# Tuning an antibody Fv against a PqqD family chaperone, one candidate at a time

The target is a PqqD family peptide modification chaperone from Archaea.

Target sequence: MLFRTGIYFQRPRALGEEHHGGDRVGVLFMVFRKKKAEPSISPERFAKSVPVVNPILKFEEDSNGLITIVVPLSKSSWLGKVVDTPESKKVKLDEIGSKVWKRFDGKTDISAITEWMKKEFMITQREAEISLSLFIRKLMEKRFIALLVPPPKPGTQEALSEIDRLKRELKELEKAYRKKKIDDETYRTLTDRYNRVIADLQKGEPVAEGSRY

Starting antibody, the first baseline (each chain numbered sequentially from 1): VH: DVQLQESGPSLVKPSQTLSLTCSVTGDSITSDSWSWIRKFPGNRLEYMGYVDYNGEIVYNPSLKSRISITRDTSKNQYYLDLNSVTTEDTATYYCANIFDGYWGQGTLVTVSA VL: DIVLTQSPATLSVTPGNSVSLSCRASQSVQSLLHWYQQKSHESPRLLIKYADQLASGIPSRFSGSGSGTDFTLSINSVETEDFGMYFCQQLGFRTHTFGGGTKLEIK

Structure prediction before any mutation:
Amino acid sequence: MLFRTGIYFQRPRALGEEHHGGDRVGVLFMVFRKKKAEPSISPERFAKSVPVVNPILKFEEDSNGLITIVVPLSKSSWLGKVVDTPESKKVKLDEIGSKVWKRFDGKTDISAITEWMKKEFMITQREAEISLSLFIRKLMEKRFIALLVPPPKPGTQEALSEIDRLKRELKELEKAYRKKKIDDETYRTLTDRYNRVIADLQKGEPVAEGSRY
Amino acid sequence: DVQLQESGPSLVKPSQTLSLTCSVTGDSITSDSWSWIRKFPGNRLEYMGYVDYNGEIVYNPSLKSRISITRDTSKNQYYLDLNSVTTEDTATYYCANIFDGYWGQGTLVTVSA
Amino acid sequence: DIVLTQSPATLSVTPGNSVSLSCRASQSVQSLLHWYQQKSHESPRLLIKYADQLASGIPSRFSGSGSGTDFTLSINSVETEDFGMYFCQQLGFRTHTFGGGTKLEIK
């Protein structure tokens, strides 16, 4: 493990194994899942991963810049229908968490956010890495964010395994859509991105050097 | 298995420079951050400074005028120099990786005429 | 500098009983706080990392909680080997200050 802390995820857990979209190709969204799995991506791929906010979430910002995450509660059985059950749950972030949350724009990777934290909070590289990884781990455990991991090199065993994982995630995404757990726009967006990344990984199947993607 | 070992003199005269070496085995010093910490009589711990894995050095402001921390990546060692010592600098000195919680065994340094 | 205030300074306990030790920071350190045990003539031993994570090889009777400014180390059913000094350390803001310590002693 290149990161020498017990506070980092030993490796980022896949929300069904996140795939990288590369900076020149489509960025892959992972279907947000409840299941935990052992992550297996390298520290280099982790640092180039992009945090993305779960599209189901909404958030509010107060006058001091503090973020409250609004989590929709699933509609329950008839019990939820007849009781005064809140339709959402709110989770407040502190000042540092709120500033970092605003950096999760779906385009900025972990290494860039780390560099921004060093300047914003006047802390060292190691301190920024630890603080960010703790925050990311907690948010992923709550399924508030996912990581878009850079794609493995085409033609590698990692790339083939990633294609198989992405196809499984598309199946789970379709299941969630049929159960009305995600809306039309989210389903279309994620499906388009998954298919785009699969196509890019297939274009880079083992061929002579000089292949373009 | 990371191991840290302090080495240097156990006795230093007032006004001299206290120089200590930490030898690290089981990991590269360029892969993590490494600290100097001292424990005074009476069980008070004081952070002295550290070198980050990218080479950035941070000192306790109370020591800034007297302290120097350096490293030699080829020897996998890092160093403490504390200038102009007084009897108030008598302490057990530790090298440590505080982020993972690895500590050397400590070396008692007495400052006495 | 961030000041860490540990209380109480000394805590007397009969083995088998449970205790809680406090560490209060002068400003938020988020979750960037370690707990150490140090017995006489030994190096500090990491017990809890980052407020609430049990360090490797540490018995589950130890636990940590808190974030921001208020942190607690709990020892459930104190054993005779648990007596000694306990320190907190913050790691979030370049100067990695320690608390003054709590001495845990047999009642």
């Amino acid at each position: 493990m290149l990161f020498r802390t017990g506070i980092y995820f030993q490796r980022p857990r896949a929300l069904g194994e996140e795939h990288h979209g590369g900076d020149r190709v489509g960025v892959l969204f992972m279907v947000f899942r409840k299941k935990k799995a052992e992550p297996s991506i390298s520290p280099e791929r982790f640092a180039k991963s992009v945090p993305v906010v779960n599209p189901i979430l909404k958030f509010e910002e107060d006058s001091n810049g503090l973020i409250t995450i609004v989590v929709p509660l699933s509609k329950s059985s008839w019990l939820g229908k007849v009781v005064d059950t809140p339709e959402s749950k709110k989770v407040k972030l502190d000042e540092i968490g709120s500033k970092v949350w605003k950096r999760f724009d779906g385009k900025t990777d972990i290494s860039a956010i780390t560099e921004w934290m060093k300047k914003e909070f006047m802390i060292t590289q190691r301190e920024a890495e630890i603080s960010l990884s703790l925050f990311i781990r907690k948010l992923m455990e709550k399924r508030f964010i996912a990581l878009l991991v850079p794609p493995p090199k085409p033609g590698t065993q990692e790339a083939l395994s990633e294609i198989d994982r992405l196809k499984r995630e598309l199946k789970e995404l379709e299941k969630a859509y049929r159960k009305k757990k995600i809306d039309d726009e989210t389903y279309r967006t994620l499906t388009d991105r998954y298919n785009r990344v699969i196509a890019d990984l297939q274009k880079g199947e083992p061929v002579a050097e000089g292949s373009r993607y | 298995d990371v191991q840290l070992q302090e080495s240097g003199p156990s006795l230093v005269k007032p006004s001299q420079t206290l120089s200590l070496t930490c030898s690290v085995t089981g990991d590269s010093i360029t892969s993590d951050s490494w600290s100097w910490i001292r424990k005074f009589p009476g069980n008070r711990l004081e952070y002295m400074g550290y070198v980050d894995y990218n080479g950035e050095i941070v000192y306790n402001p109370s020591l800034k005028s007297r302290i120097s921390i350096t490293r030699d990546t080829s020897k996998n060692q890092y160093y403490l120099d504390l200038n102009s010592v007084t009897t108030e600098d008598t302490a057990t000195y530790y090298c440590a990786n505080i982020f993972d919680g690895y500590w050397g065994q400590g070396t008692l340094v007495t400052v006495s005429a | 500098d961030i000041v860490l205030t540990q209380s109480p300074a000394t805590l007397s306990v009969t083995p088998g009983n449970s205790v809680s030790l406090s560490c209060r920071a002068s400003q938020s350190v988020q979750s960037l706080l370690h707990w150490y045990q140090q017995k006489s003539h030994e190096s500090p031993r990491l017990l809890i990392k980052y407020a609430d994570q049990l360090a490797s090889g540490i018995p589950s009777r130890f636990s940590g909680s808190g974030s921001g400014t208020d942190f607690t180390l709990s020892i459930n059913s104190v054993e005779t080997e648990d007596f000694g000094m306990y320190f907190c350390q913050q790691l979030g803001f370049r100067t990695h200050t320690f608390g003054g310590g709590t001495k845990l002693e047999i009642k």

Every structure and every effect described here is computed by a model, and none has been confirmed by experiment.

## VH CDR3 and the neighbouring VL loops

The first candidate carries p.Phe99Tyr in VH CDR3 + p.Gly92Met in VL CDR3. In the baseline, VH Phe99 packs against target residues Arg126, Glu127 and Ile130, while VL Gly92 makes only slight contact with target Glu127. The pair is predicted to weaken binding, so the baseline stands. VH Tyr99 keeps Arg126 and Ile130 but loses Glu127, and VL Met92 reaches target Ile96 and Ser131. Elsewhere, VH Asp52 and Tyr53 and VL Arg94 each give up a contact. Those scattered losses may outweigh what the methionine gains, though the two mutations cannot be judged separately.

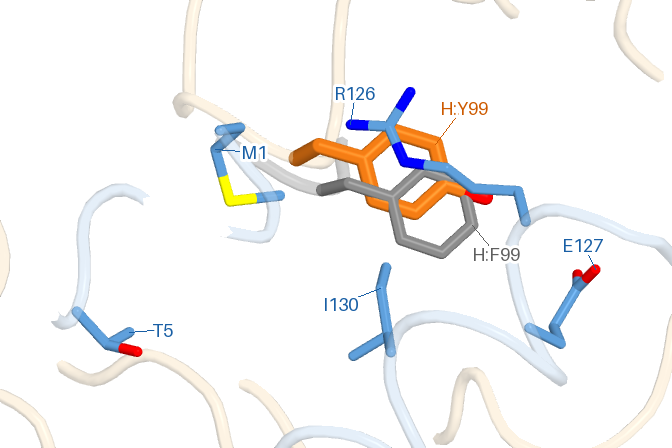
VH p.Phe99Tyr with target residues Met1, Thr5, Arg126, Glu127 and Ile130; the old side chain is gray, the new one orange and the target blue. Dashes in these pictures mark polar contacts in a single prediction; the description keeps to bonds found in a majority of the models.

Next comes p.Asp100Thr in VH CDR3 + p.Gln30Phe in VL CDR1. VH Asp100 has no lasting contact with the target, whereas VL Gln30 packs on target Ile96 and hydrogen-bonds to target Ser131. This candidate falls far behind in the prediction, and the baseline is kept. The model no longer places the antibody reliably, so no new contacts can be read. One plausible factor is that a phenylalanine side chain cannot replace glutamine's hydrogen bond.

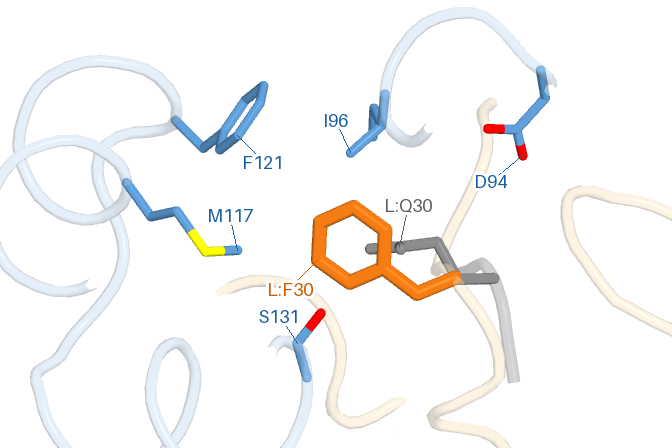
VL p.Gln30Phe with target residues Asp94, Ile96, Met117, Phe121 and Ser131.

## VH CDR2, VH CDR1 and the VL loops

The next candidate combines p.Asp52Glu in VH CDR2 + p.Ser31Tyr in VL CDR1 + p.Gly92Lys in VL CDR3. The side chain of VH Asp52 hydrogen-bonds to the backbone of target Gln125 and Arg126, VL Ser31 hydrogen-bonds to target Lys138, and VL Gly92 lies lightly against target Glu127. The calculation strongly disfavors the trio, and nothing is carried forward. With the binding arrangement uncertain, individual contacts cannot be compared. All three new side chains are larger than the old ones, so crowding is a possible cause.

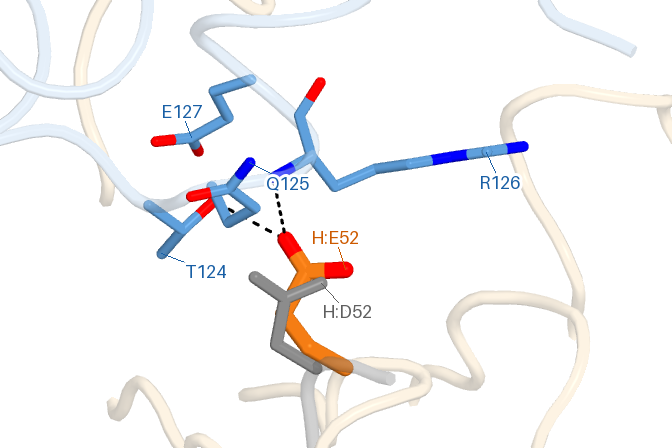
VH p.Asp52Glu with target residues Thr124, Gln125, Arg126 and Glu127.

Then p.Ser31Trp in VH CDR1 + p.Gln53Met in VL CDR2 are tried. VH Ser31 makes no steady contact with the target, and VL Gln53 only grazes target Leu134 and Arg137. Affinity is expected to fall sharply, and the baseline does not change. No dependable placement emerges for this pair either. The old contacts are too slight to explain so large a drop, although tryptophan's bulk may disturb its surroundings.

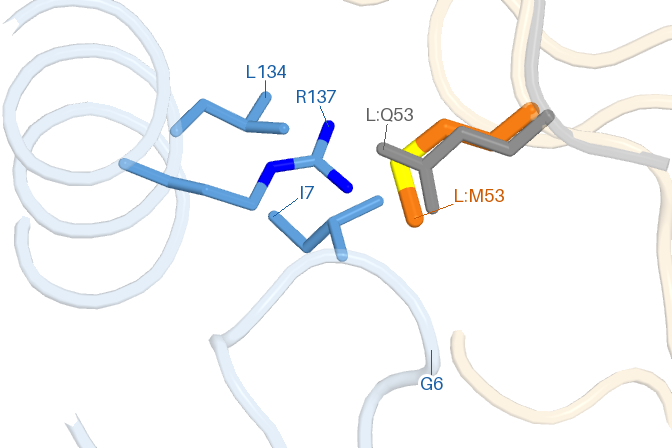
VL p.Gln53Met, laid onto the earlier design's pose, with target residues Gly6, Ile7, Leu134 and Arg137.

Another candidate brings p.Tyr102Glu in VH CDR3 + p.Leu91His in VL CDR3. VH Tyr102 has no steady target contact, and VL Leu91 has a slight one with target Glu127. The pair is computed to be highly unfavorable, leaving the baseline in place. The predicted complex is too uncertain to show what the new residues do, and the old contacts do not account for the result.

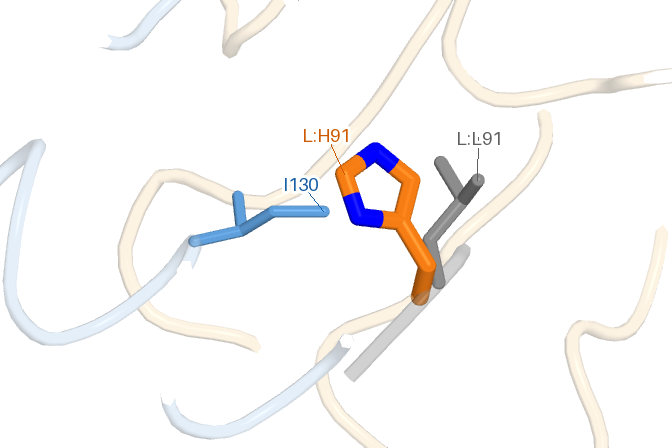
VL p.Leu91His, laid onto the earlier design's pose, with target residue Ile130.

## The VH surface facing Arg126

Here the mutations are p.Asp32Tyr in VH CDR1 + p.Tyr53Phe in VH CDR2. VH Asp32 forms a salt bridge with target Arg126. VH Tyr53 packs on target Gln125, Arg126 and Glu129 and hydrogen-bonds to Glu129. Together the mutations are predicted to weaken binding severely, and both are dropped. The model offers no trustworthy new contacts. Tyrosine has no negative charge with which to pair with Arg126, which may contribute, but the effect of residue 53 is not isolated.

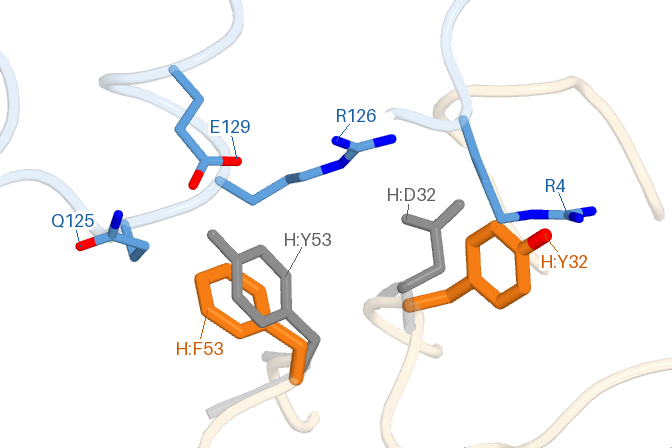
VH p.Tyr53Phe and p.Asp32Tyr, laid onto the earlier design's pose, with target residues Arg4, Gln125, Arg126 and Glu129.

The next candidate has p.Glu56Asn in VH CDR2 + p.Phe93Lys in VL CDR3. VH Glu56 only brushes target Thr124, while VL Phe93 packs on target Ile96. It comes out far behind in the prediction, so the baseline remains. Its position on the target is unresolved. Lysine puts a charge where an aromatic ring had met nonpolar Ile96, a likely disadvantage.

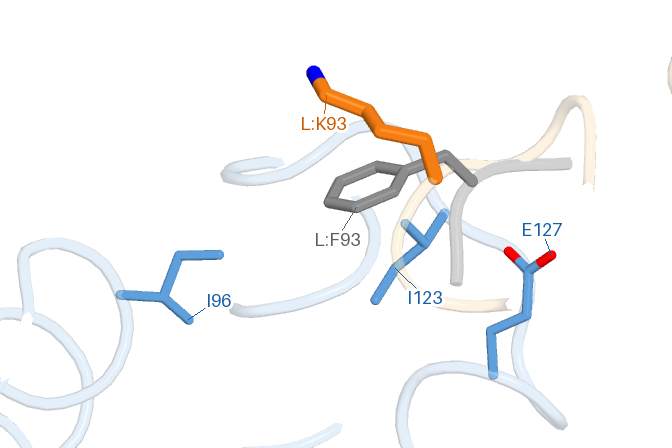
VL p.Phe93Lys with target residues Ile96, Ile123 and Glu127.

Now the very first pair returns with an addition: VH p.Phe99Tyr + VL p.Gly92Met + VL p.Thr95Ser. The first two replace the residues described earlier, and VL Thr95, in CDR3, makes no steady target contact. The trio is strongly disfavored by the calculation and is not adopted. The pair without p.Thr95Ser loses less against this same baseline, so the extra mutation appears costly in this setting. Its missing target contact leaves the reason open, and the model gives no firm placement to examine.

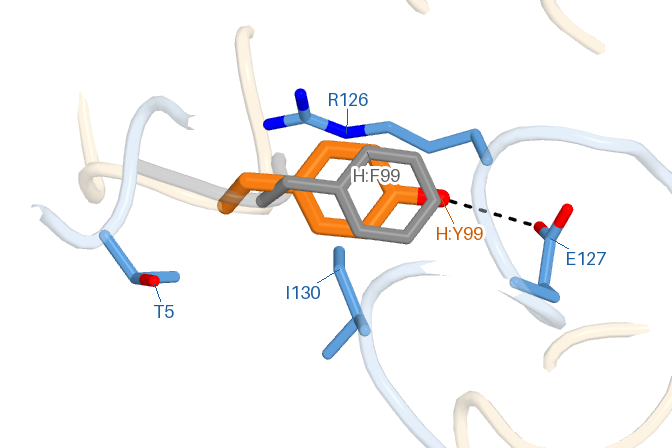
VH p.Phe99Tyr with target residues Thr5, Arg126, Glu127 and Ile130.

The following candidate joins p.Asp27Ser + p.Asp32Gln, both in VH CDR1. VH Asp27 lacks a steady target contact, and VH Asp32 holds the salt bridge with target Arg126. A large loss of affinity is expected, and the baseline is retained. The new interface cannot be read with confidence. Like tyrosine before it, glutamine is uncharged, so losing the salt bridge is again a reasonable suspect.

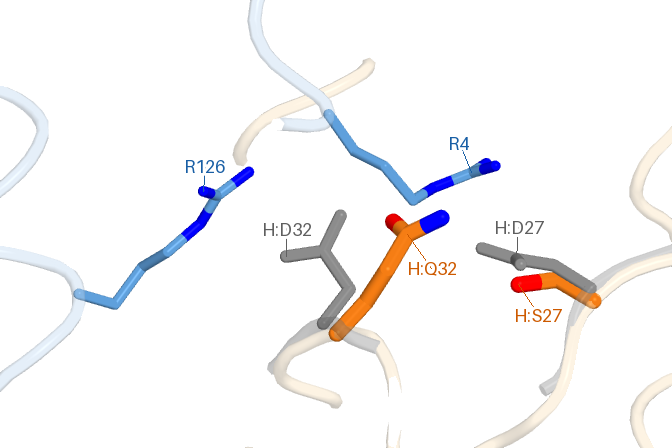
VH p.Asp32Gln and p.Asp27Ser, laid onto the earlier design's pose, with target residues Arg4 and Arg126.

## VH CDR2 and the nonpolar VL contacts

This candidate pairs p.Tyr53Thr in VH CDR2 + p.Leu32Met in VL CDR1. VH Tyr53 has the contacts with target Gln125, Arg126 and Glu129 described above, and VL Leu32 packs on target Ile130 and Ser131. The pair is predicted to strengthen binding, and both mutations enter the baseline. VH Thr53 touches only Arg126, while VL Met32 keeps both of leucine's contacts. Methionine is also nonpolar, which fits that preserved packing, but the contacts do not explain the gain itself.

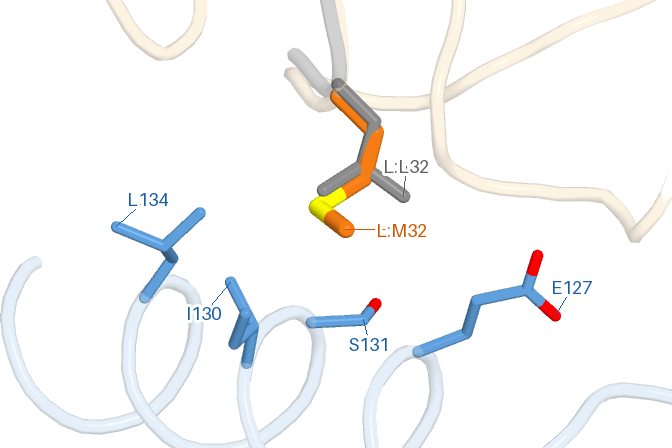
VL p.Leu32Met with target residues Glu127, Ile130, Ser131 and Leu134.

From this new baseline, p.Tyr50Glu in VH CDR2 + p.Phe93Leu in VL CDR3 are introduced. VH Tyr50 packs on target Thr124 and hydrogen-bonds to target Glu127; VL Phe93 packs on target Ile96 and Ile123. The calculation heavily disfavors the change, and neither mutation is kept. No reliable contacts replace the old ones. Both positions lose an aromatic ring, and VH Glu50 would also bring a negative charge towards Glu127; either could matter.

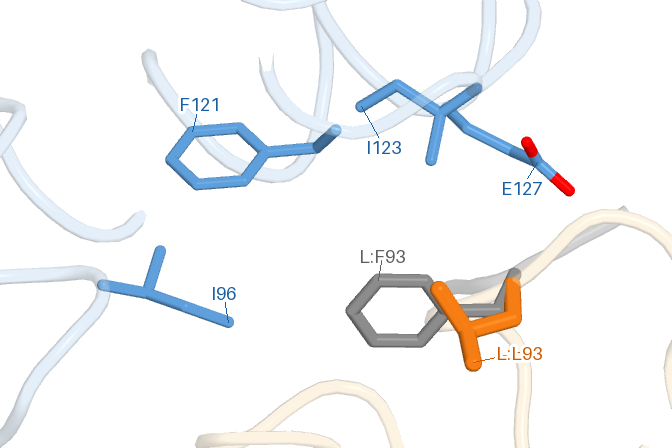
VL p.Phe93Leu, laid onto the earlier design's pose, with target residues Ile96, Phe121, Ile123 and Glu127.

VH Tyr50 changes again in p.Tyr50Ser + VL p.Gly92His. The tyrosine has the same contacts as before, and VL Gly92 lightly touches target Ile123 and Glu127. Binding is predicted to weaken greatly, so the baseline holds. The arrangement of the complex is again unclear. Serine is much smaller than tyrosine and has no ring to pack on Thr124, a possible part of the loss.

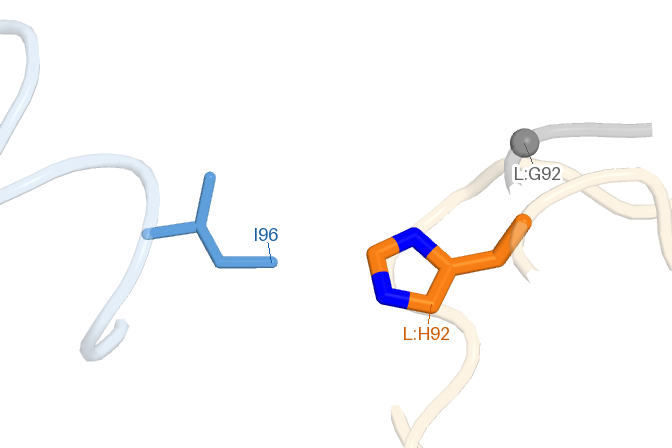
VL p.Gly92His, laid onto the earlier design's pose, with target residue Ile96.

Next, p.Thr53Tyr in VH CDR2 restores the original tyrosine, + p.Gly92Met in VL CDR3. Before the change, VH Thr53 packs on target Arg126, and VL Gly92 has only its faint contacts. This candidate comes out ahead in the prediction and becomes the baseline, still with VL Met32. VH Tyr53 packs on Arg126 and hydrogen-bonds to target Glu129, while VL Met92 packs on target Ile96 and Ser131. VH Tyr50 gains a hydrogen bond to Thr124, but VL Arg94 loses its packing there and its backbone hydrogen bond to Glu127. The added polar and nonpolar contacts plausibly outweigh those losses.

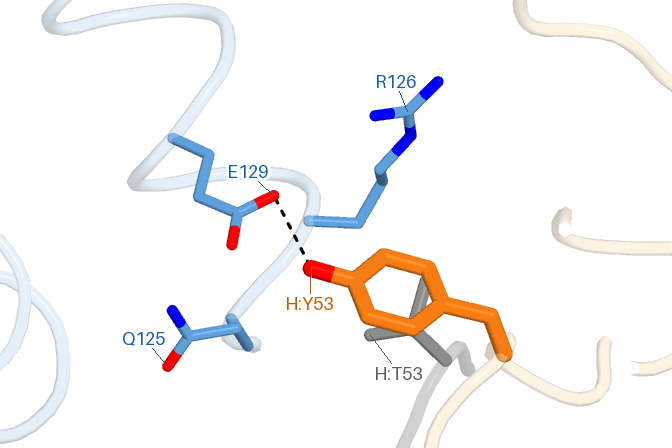
VH p.Thr53Tyr with target residues Gln125, Arg126 and Glu129.

## VH CDR2 and CDR3 together

The candidate that follows has p.Val58Ile in VH CDR2 + p.Phe99Tyr in VH CDR3. VH Val58 barely meets target Thr124, and VH Phe99 packs on target Arg126 and Ile130. The calculation sees essentially no difference, and the baseline is left unchanged. VH Ile58 now packs on Thr124, and VH Tyr99 keeps both of phenylalanine's contacts. Both replacements resemble the originals, which fits the neutral result.

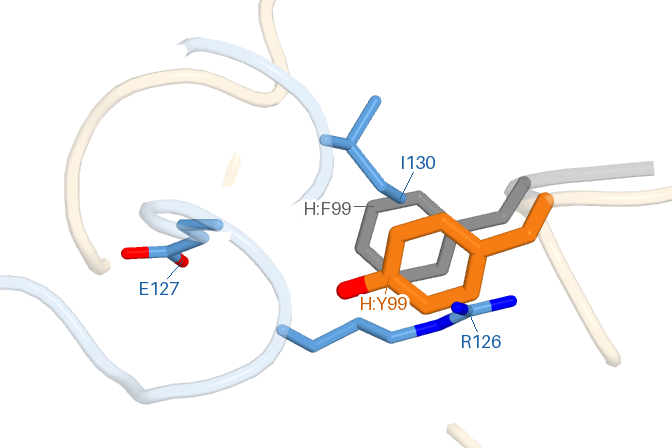
VH p.Phe99Tyr with target residues Arg126, Glu127 and Ile130.

Three VH mutations come next: p.Tyr53Arg + p.Asn54Asp in CDR2 + p.Ile98Ser in CDR3. VH Tyr53 packs on target Arg126 and hydrogen-bonds to target Glu129, VH Asn54 slightly touches target Gln125, and VH Ile98 has no steady target contact. The trio is computed to be favorable, and all three mutations join the baseline. VH Arg53 forms a salt bridge with Glu129 and packs on Arg126, despite the like charges lying close together. VH Asp54 and Ser98 make no steady target contact. VL Arg94 regains packing on Thr124, while VL Phe93 loses Ile96. The new salt bridge is the most visible candidate for the gain, though the mutations are not separated.

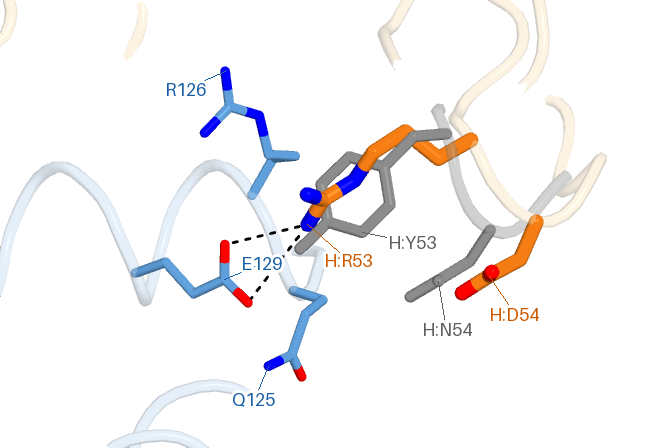
VH p.Tyr53Arg and p.Asn54Asp with target residues Gln125, Arg126 and Glu129.

Against that baseline stands p.Arg53Ile in VH CDR2 + p.Ser31Pro in VL CDR1. VH Arg53 has the salt bridge and packing just described, and VL Ser31 hydrogen-bonds to target Lys138. The pair is expected to reduce affinity, and the baseline survives. VH Ile53 still packs on Arg126, and VL Pro31 packs on target Leu134. VH Tyr50 and Asp52 gain contacts, but VL Gln30 loses its hydrogen bond to target Asp94 and its packing on Ile96. Neither new side chain can replace the polar interaction it displaces, which may explain the loss.

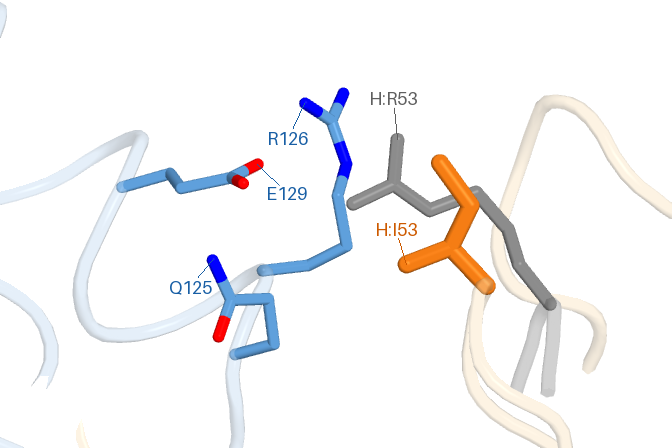
VH p.Arg53Ile with target residues Gln125, Arg126 and Glu129.

The best design overall is therefore the baseline with VH Arg53, Asp54 and Ser98 and VL Met32 and Met92. It is predicted to bind far better than the starting antibody.

Final design: VH: DVQLQESGPSLVKPSQTLSLTCSVTGDSITSDSWSWIRKFPGNRLEYMGYVDRDGEIVYNPSLKSRISITRDTSKNQYYLDLNSVTTEDTATYYCANSFDGYWGQGTLVTVSA VL: DIVLTQSPATLSVTPGNSVSLSCRASQSVQSMLHWYQQKSHESPRLLIKYADQLASGIPSRFSGSGSGTDFTLSINSVETEDFGMYFCQQLMFRTHTFGGGTKLEIK

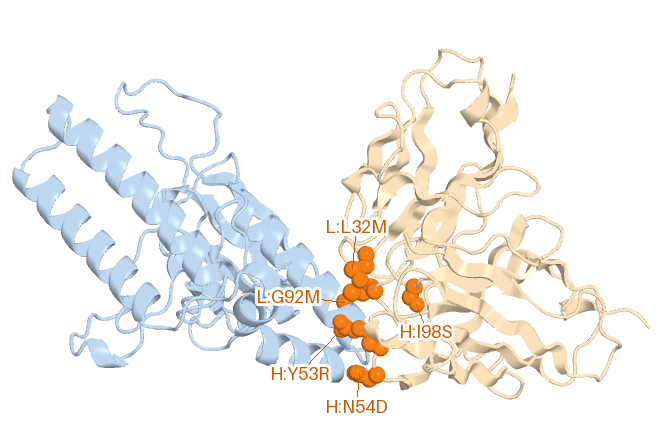
The whole final complex, with the target pale blue, the binder pale orange and the side chains that differ from the start shown as orange spheres.

## What this target wants from a binder

The predictions favor a binder that matches charge around target Arg126 and Glu129. At VH 32, a negative side chain suits Arg126; both uncharged replacements accompany large losses, though always alongside another mutation. At VH 53, arginine appears in the best design and can pair with Glu129. Threonine and tyrosine also occur in improved candidates, while phenylalanine and isoleucine occur in weaker ones, so the position is adaptable but seems poorly served by a purely nonpolar side chain.

Aromatic side chains look valuable at VH 50, near Thr124 and Glu127, and at VL 93, near Ile96 and Ile123. Every replacement tried at either position belongs to a much weaker candidate. VH 99 also suits an aromatic residue, with tyrosine apparently tolerated in the later baseline.

On the VL side, methionine at 32 and 92 fits the nonpolar contacts around Ile96 and Ile130, but methionine at 92 does not guarantee a gain, and lysine or histidine there appears only in much weaker candidates. Small, polar serine at VL 31 is the safer choice for meeting Lys138, and glutamine at VL 30 is worth keeping for its contacts with Asp94 and Ile96. Finally, a residue without target contact is not automatically free to change: adding p.Thr95Ser in VL deepens a predicted loss that its contacts cannot explain.